# Side-chain replacements in a minibinder against a YcfA family protein

The target was a YcfA family protein from Cyanophyceae, possibly a single domain of it: MPKKIRELKLMLLKAGFELIPKRGKGSHAIYQYPGTTIRVNLPGKDGSDAKPYSEKQVKQAIQRAKNES

The starting design was a minibinder of 79 residues: QHPRIKRKYIRKLRRRKKKDPKLASQYDWAISAIKNLSAMQILDIIVGNPKIMETMSDDVLDLITEYLIEAFLDERKNS

The site on the target comprised a helix and the loop after it. The helix presented a hydrophobic patch, Leu10 and Leu13, bordered by charged Arg6, Glu7, Lys9 and Lys14. The loop contributed Glu18, Leu19 and Pro21, with Tyr31 and Asp46 nearby. The binder met this surface with its third, fourth and fifth helices.

No assay was performed: all structures and binding outcomes here are computational predictions. Each step applied replacements to the working design, the best so far, and was judged against it.

## Step 1: p.Val47Arg + p.Leu61Gln + p.Ile69Lys

Binder Val47, in helix 3, grazed target Leu10 and Lys14. In helix 5, Leu61 rested against target Arg6, and Ile69 against target Leu19. Replacing all three was predicted to be severely damaging, and the variant could not be placed reliably on the target. Exchanging hydrophobic side chains for polar ones, two of them positive, probably suited this partly oily, partly basic surface poorly.

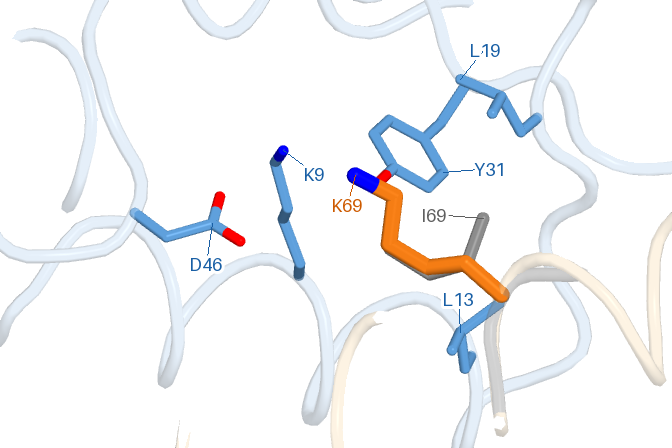
Binder p.Ile69Lys, overlaid on the earlier pose, with the old side chain gray, the new one orange, and target Lys9, Leu13, Leu19, Tyr31 and Asp46 blue. These views use one predicted model apiece and draw its polar contacts as dashes; the text follows the consensus of the predictions, so the two can differ.

## Step 2: p.Met53Gln + p.Ile69Glu + p.Ala71Val

Binder Met53, in helix 4, lay against target Glu7 and Leu10, and Ile69 against target Leu19; Ala71 had no lasting partner. Computed binding was essentially unchanged, so the starting design was retained. Gln53 kept only target Glu7, while Glu69 formed a salt bridge with target Lys9, hydrogen-bonded to Tyr31 and touched Leu13 and Leu19. Gains and losses may have cancelled.

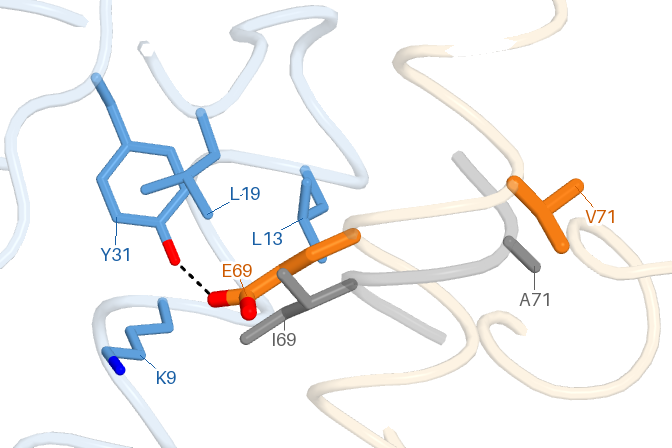
Binder p.Ile69Glu + p.Ala71Val with target Lys9, Leu13, Leu19 and Tyr31.

## Step 3: p.Asp58Gly + p.Arg76Gln

Toward opposite ends of binder helix 5, Asp58 and Arg76 formed salt bridges with target Arg6 and Glu18, respectively. Their replacement was predicted to improve binding greatly, and this variant became the working design.

Gly58 only brushed target Arg6, but Gln76 lay along target Glu18 and Leu19 and hydrogen-bonded to the Leu19 backbone. Binder Phe72 also reached target Leu13, and Leu73 reached target His28. Exposed salt bridges often contribute little because water competes for both charges, so trading them for a better-seated helix may have paid. Neither replacement could be credited alone.

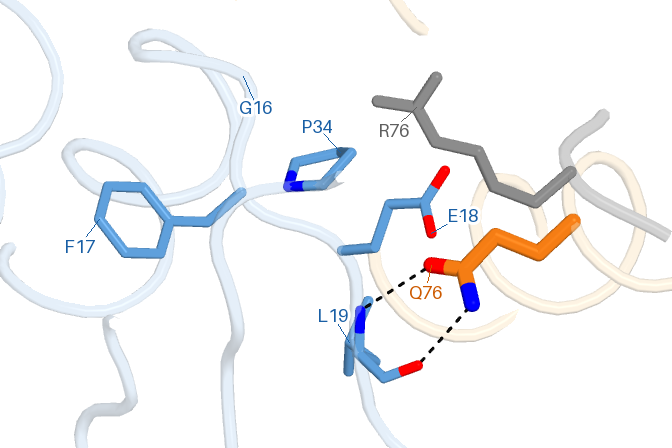
Binder p.Arg76Gln with target Gly16, Phe17, Glu18, Leu19 and Pro34.

## Step 4: p.Asp44Glu + p.Ile69Glu

Binder Asp44, in helix 3, formed a salt bridge with target Lys14, while Ile69 touched target Leu19. The variant was a poorer predicted binder. Glu44 still met Lys14, but without the bridge. Glu69 engaged target Lys9 and Tyr31, yet sat close to the negative target Asp46. Repulsion and the lost bridge may have outweighed the new bonds.

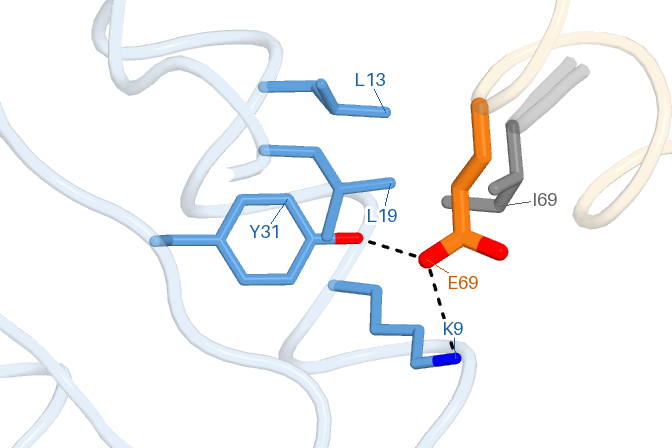
Binder p.Ile69Glu beside target Lys9, Leu13, Leu19 and Tyr31.

## Step 5: p.Gly58Val + p.Ile69Leu + p.Leu73Trp

Along binder helix 5, Gly58 skimmed target Arg6, Ile69 met target Leu19, and Leu73 met target Leu19 and His28. Computed binding went down sharply, and no dependable arrangement of the complex emerged. All three new residues were hydrophobic, which suggested a problem of size or shape.

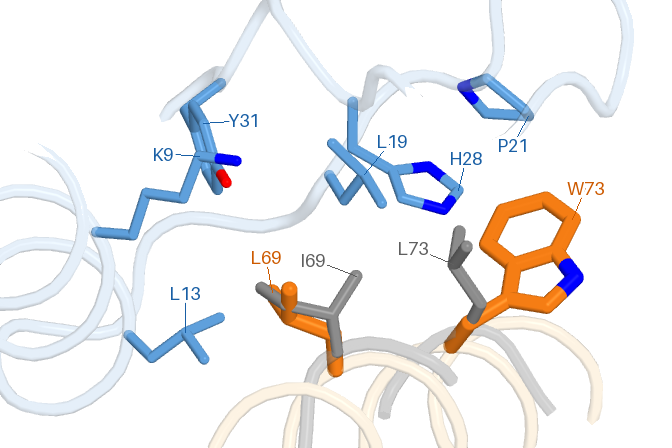
Binder p.Ile69Leu + p.Leu73Trp among target residues including Leu19, Pro21, His28 and Tyr31.

## Step 6: p.Leu43Val + p.Gly58Ser + p.Gln76Ala

Binder Leu43, in helix 3, nestled among target Leu10, Leu13 and Lys14. Gly58 lay by target Arg6, and Gln76 held the target loop. These replacements were predicted to impair binding greatly. The shorter Val43 no longer reached Leu13, Ala76 lost the loop, and Ser58 added no contact. Shortening side chains on both parts of the site probably contributed.

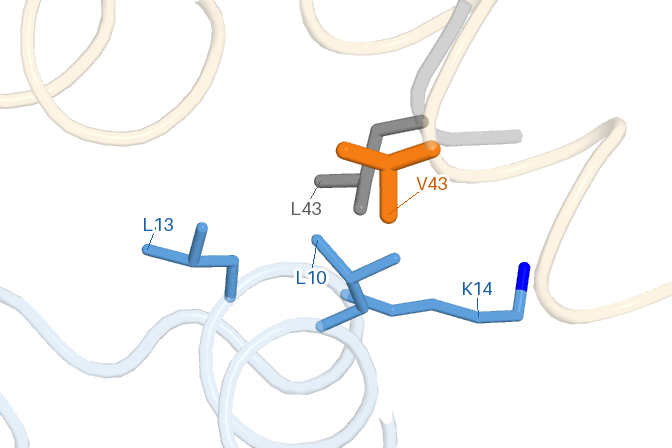
Binder p.Leu43Val with target Leu10, Leu13 and Lys14.

## Step 7: p.Ile10Lys + p.Asp44Glu

Binder Ile10, in helix 1, made no persistent contact with the target, whereas Asp44 paired with target Lys14. The replacements were predicted to be tolerated but were not carried forward. Binder Lys10 found no partner and Glu44 scarcely reached Lys14, suggesting that this salt bridge was dispensable and that Glu69 had been the likelier burden in step 4.

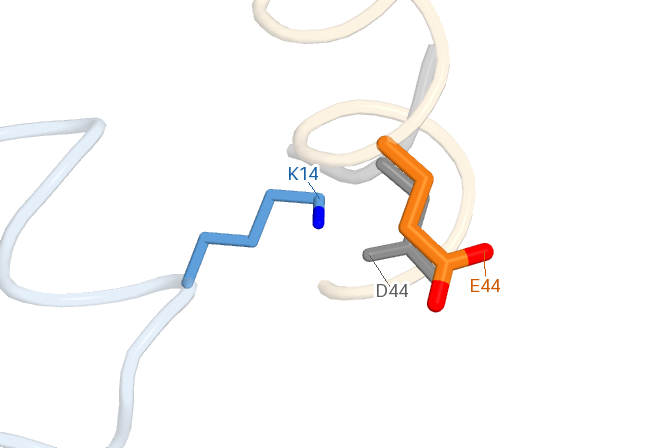
Binder p.Asp44Glu beside target Lys14.

## Step 8: p.Val47Leu + p.Phe72Asn

In the working design, Val47 rested on target Leu10 and Lys14, and Phe72 on target Leu13. Computed binding went down. Leu47 additionally reached target Met11 and Asn72 kept Leu13, but binder Thr65, Ile69 and Leu73 lost their contacts with target Arg6, Leu19 and His28, respectively. Better packing by helix 3 seemed to have come with a looser helix 5.

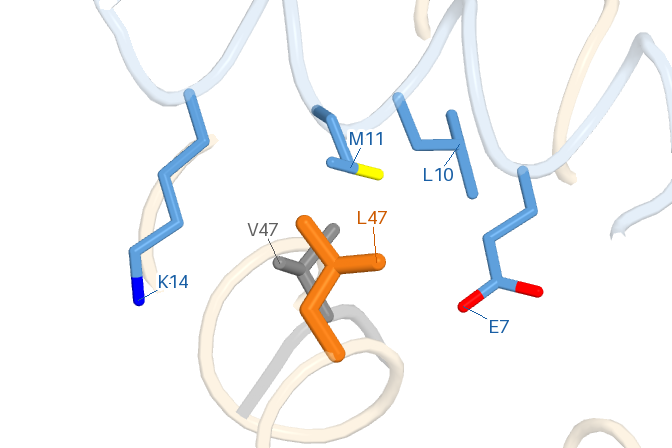
Binder p.Val47Leu with target Glu7, Leu10, Met11 and Lys14.

## Step 9: p.Met53Lys + p.Gly58Trp + p.Thr65Leu

Binder Met53 contacted target Glu7, while Thr65 and, faintly, Gly58 touched target Arg6. The result was a far poorer predicted binder, whose position on the target was uncertain. Added bulk and positive charge around Arg6 were plausible causes.

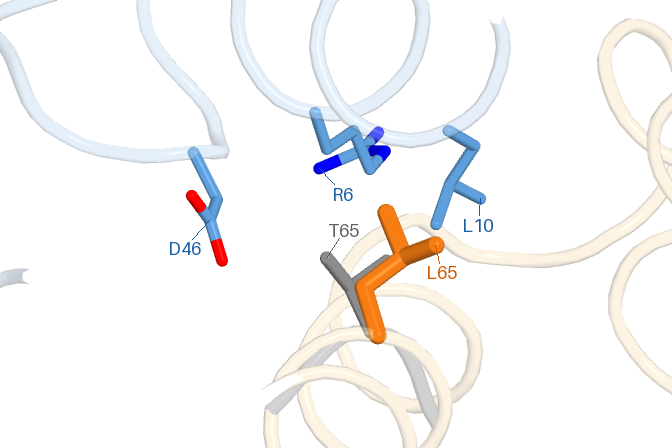
Binder p.Thr65Leu, overlaid on the earlier pose, with target Arg6, Leu10 and Asp46.

## Step 10: p.Met53Gln + p.Gly58Ser

Binder Met53 lay on target Glu7, and Gly58 at the fringe of target Arg6. This pair of replacements was predicted to be strongly damaging. The local contacts persisted and did not explain the result, although binder Phe72 and Leu73 parted from target Leu13 and His28. Because Gln53 had appeared tolerable in step 2, the loss of glycine was the likelier cause, perhaps through a shift of helix 5.

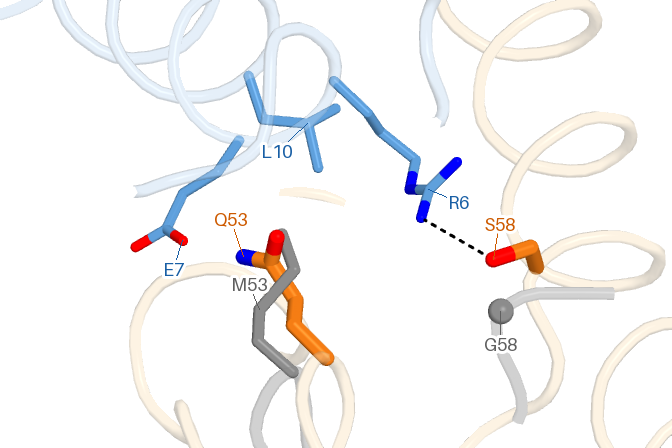
Binder p.Met53Gln + p.Gly58Ser with target Arg6, Glu7 and Leu10.

## Step 11: p.Leu43Glu + p.Leu61Tyr + p.Leu73Trp

Three binder leucines were replaced: Leu43 on the target's hydrophobic patch, Leu61 on target Arg6, and Leu73 on target Leu19 and His28. Computed binding fell steeply, leaving no trustworthy model of the interface. Burying a carboxylate against leucines is costly and may have contributed, as may the larger aromatic rings.

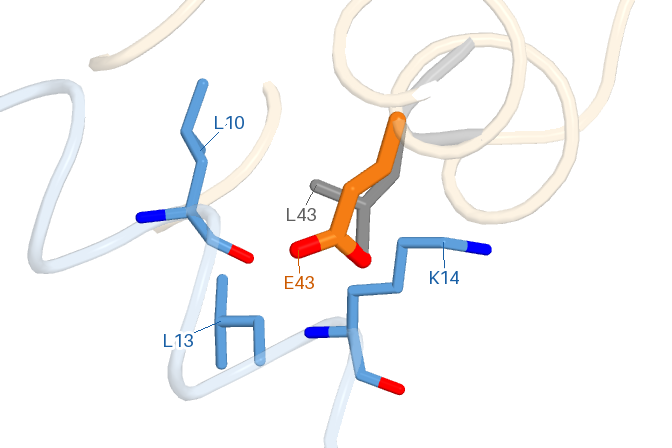
Binder p.Leu43Glu, overlaid on the earlier pose, with target Leu10, Leu13 and Lys14.

## Step 12: p.Asp44Asn + p.Ile69Glu

Binder Asp44 was paired with target Lys14, and Ile69 leaned on target Leu19. The change was predicted to impair binding. Asn44 hydrogen-bonded to Lys14, and Glu69 again joined target Lys9 and Tyr31 near Asp46. Binder Val47 slipped from target Leu10, and Gln76 packed less closely against target Leu19. As in step 4, the glutamate apparently did not repay its cost in these surroundings.

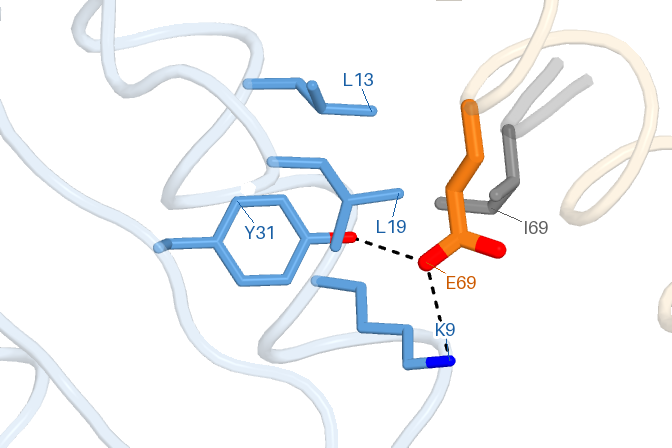
Binder p.Ile69Glu among target Lys9, Leu13, Leu19 and Tyr31.

## Step 13: p.Lys19Glu + p.Met53Gln + p.Gln76Arg

Binder Lys19, in helix 1, had no regular target partner; Met53 touched target Glu7, and Gln76 bonded to the backbone of target Leu19. The combination was predicted to be damaging. Binder Glu19 remained unengaged, and Gln53 made only glancing contacts. Arg76 recovered its salt bridge with target Glu18 but lacked the backbone bond, consistent with glutamine suiting this loop better.

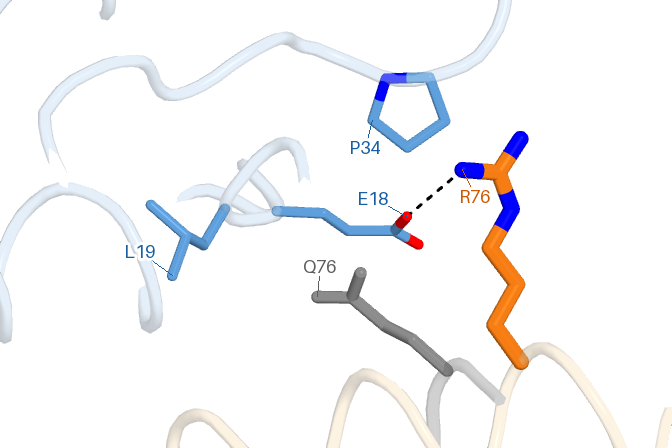
Binder p.Gln76Arg with target Glu18, Leu19 and Pro34.

## Step 14: p.Lys19Glu + p.Asp44Glu + p.Leu73Asp

Binder Lys19 lay outside the interface, Asp44 paired with target Lys14, and Leu73 covered target Leu19 and His28. Predicted binding dropped markedly, and the binder had no well-defined placement. Since the first two replacements had appeared in variants that fared less badly, the main suspect was Asp73, a short, charged residue facing a leucine.

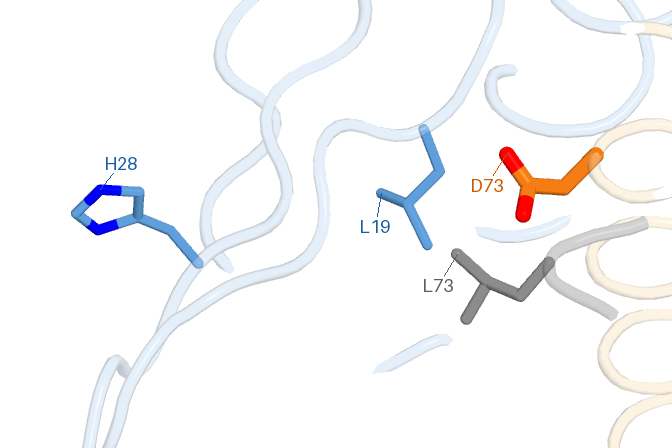
Binder p.Leu73Asp beside target Leu19 and His28.

## Step 15: p.Val47Leu + p.Ile69Glu + p.Phe72Asn

Binder Val47 touched target Leu10 and Lys14, Ile69 touched target Leu19, and Phe72 touched target Leu13. Together the replacements were predicted to be advantageous, and they joined Gly58 and Gln76 in the working design.

Leu47 extended to target Met11. Glu69 bonded to target Lys9 and Tyr31 and kept Leu19, although Asp46 remained close. Asn72 stayed on target Leu13 and now hydrogen-bonded to the Leu19 backbone.

This variant differed from that of step 8 only by Glu69, so the glutamate helped here, despite the predicted losses in steps 4 and 12. Perhaps Glu69 positioned helix 5 so that the smaller Asn72 could reach the target backbone, a bond that the phenylalanine ring cannot make.

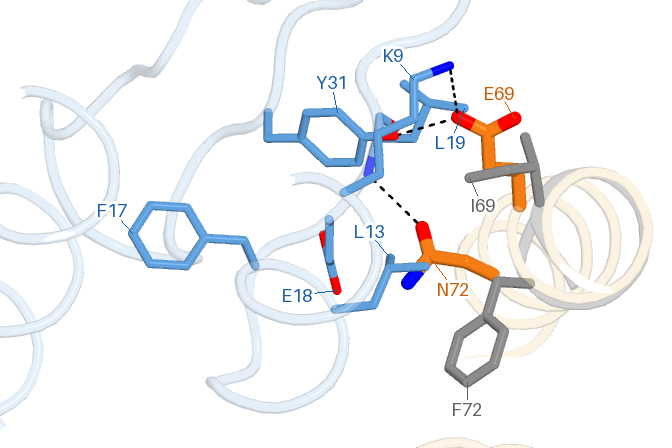
Binder p.Ile69Glu + p.Phe72Asn with target Lys9, Leu13, Phe17, Glu18, Leu19 and Tyr31.

## Step 16: p.Asp20Asn + p.Asp44Glu

Asp20, in a binder loop, had no stable target contact, while Asp44 still paired with target Lys14. Computed binding stayed about level, and the working design was unchanged. Asn20 remained unengaged, and Glu44 lay against Lys14 without a salt bridge, again suggesting that the bridge mattered little.

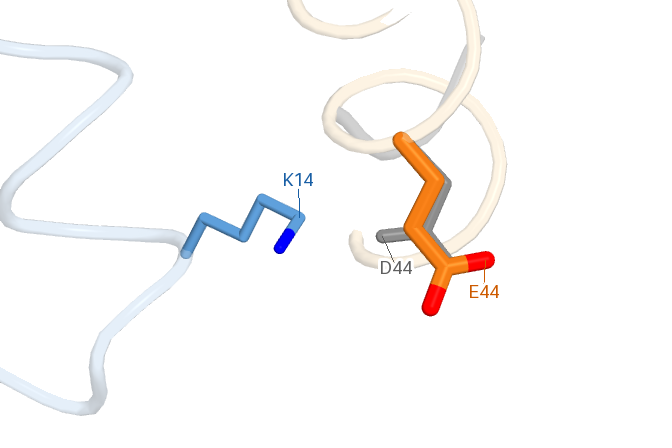
Binder p.Asp44Glu with target Lys14.

## Step 17: p.Leu47Gly + p.Ile52Asn + p.Asn72Gln

Binder Leu47 covered target Leu10, Met11 and Lys14. Ile52, in helix 4, had no consistent target partner, and Asn72 met target Leu13 and the Leu19 backbone. The variant was a much poorer predicted binder, with no reliable bound geometry. Glycine removed a packing side chain, Asn52 may have disturbed the binder's fold, and Gln72 may have been too long for the backbone bond.

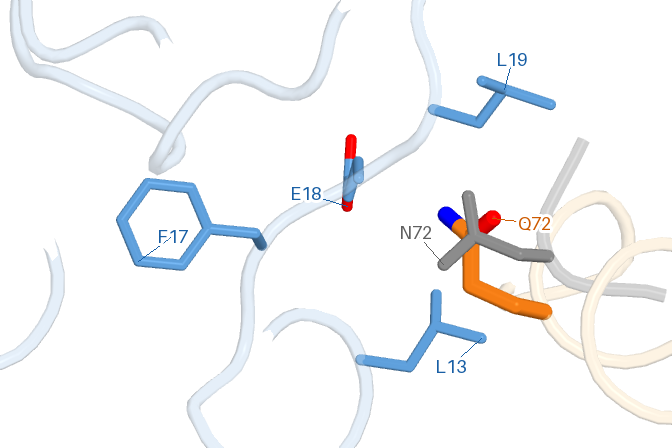
Binder p.Asn72Gln with target Leu13, Phe17, Glu18 and Leu19.

## Step 18: p.Gly58Ser + p.Leu68Pro

In binder helix 5, Gly58 lightly touched target Arg6, and Leu68 grazed target Leu10 and Leu13. The replacements were predicted to impair binding severely. Contacts changed little, with Ser58 still skimming Arg6 and Pro68 skimming Leu13. Proline lacks the backbone hydrogen that a helix needs and probably distorted this one, though Ser58 had also accompanied large predicted losses in steps 6 and 10.

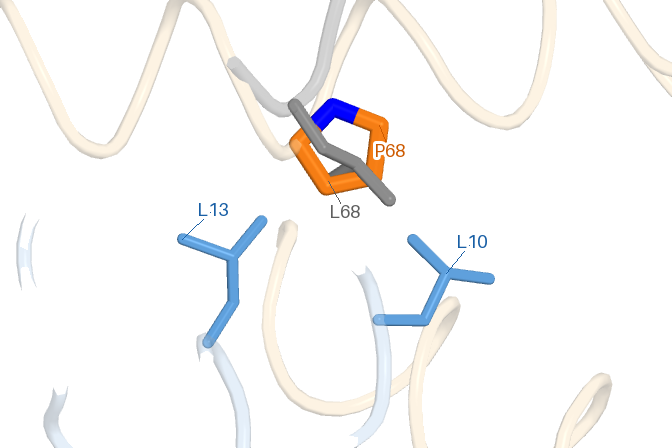
Binder p.Leu68Pro with target Leu10 and Leu13.

## The final design: p.Val47Leu + p.Asp58Gly + p.Ile69Glu + p.Phe72Asn + p.Arg76Gln

The design from step 15 was the best overall, a far better predicted binder than the start, with a confidently modelled interface: QHPRIKRKYIRKLRRRKKKDPKLASQYDWAISAIKNLSAMQILDIILGNPKIMETMSGDVLDLITEYLEEANLDEQKNS

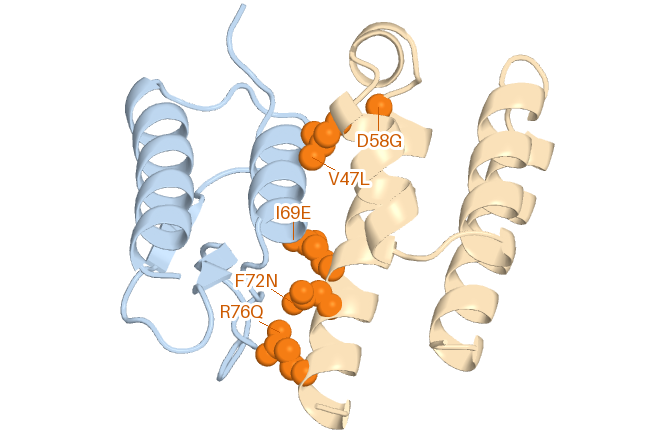
The whole final complex, with the target pale blue, the binder pale orange, and side chains that differ from the start as orange spheres.

## What this target wants from a binder

Against the target helix, the predictions favored aliphatic side chains of adequate reach: binder Leu43 and Leu47, supported by Met40 and Ile46, covered target Leu10, Met11, Leu13 and Lys14. Binder Met53 and Leu61 flanked target Arg6, with Asp62 supplying a countercharge. Binder position 44 accepted either acidic residue.

At the target loop, they favored neutral amides, binder Asn72 and Gln76, bonded to the backbone of target Leu19, with binder Leu73 over target Leu19 and Pro21. Binder Glu69, linked to target Lys9 and Tyr31, was favored only alongside Leu47 and Asn72. Glycine was preferred at binder position 58, where every variant that replaced it fared far worse, although the contacts did not show why.

The predictions disfavored variants with charge at binder positions 43, 47 or 73, large aromatics at 58, 61 or 73, shortened side chains at 43, 47 or 76, or proline within helix 5. Because these replacements came in groups, each individual warning remained an inference.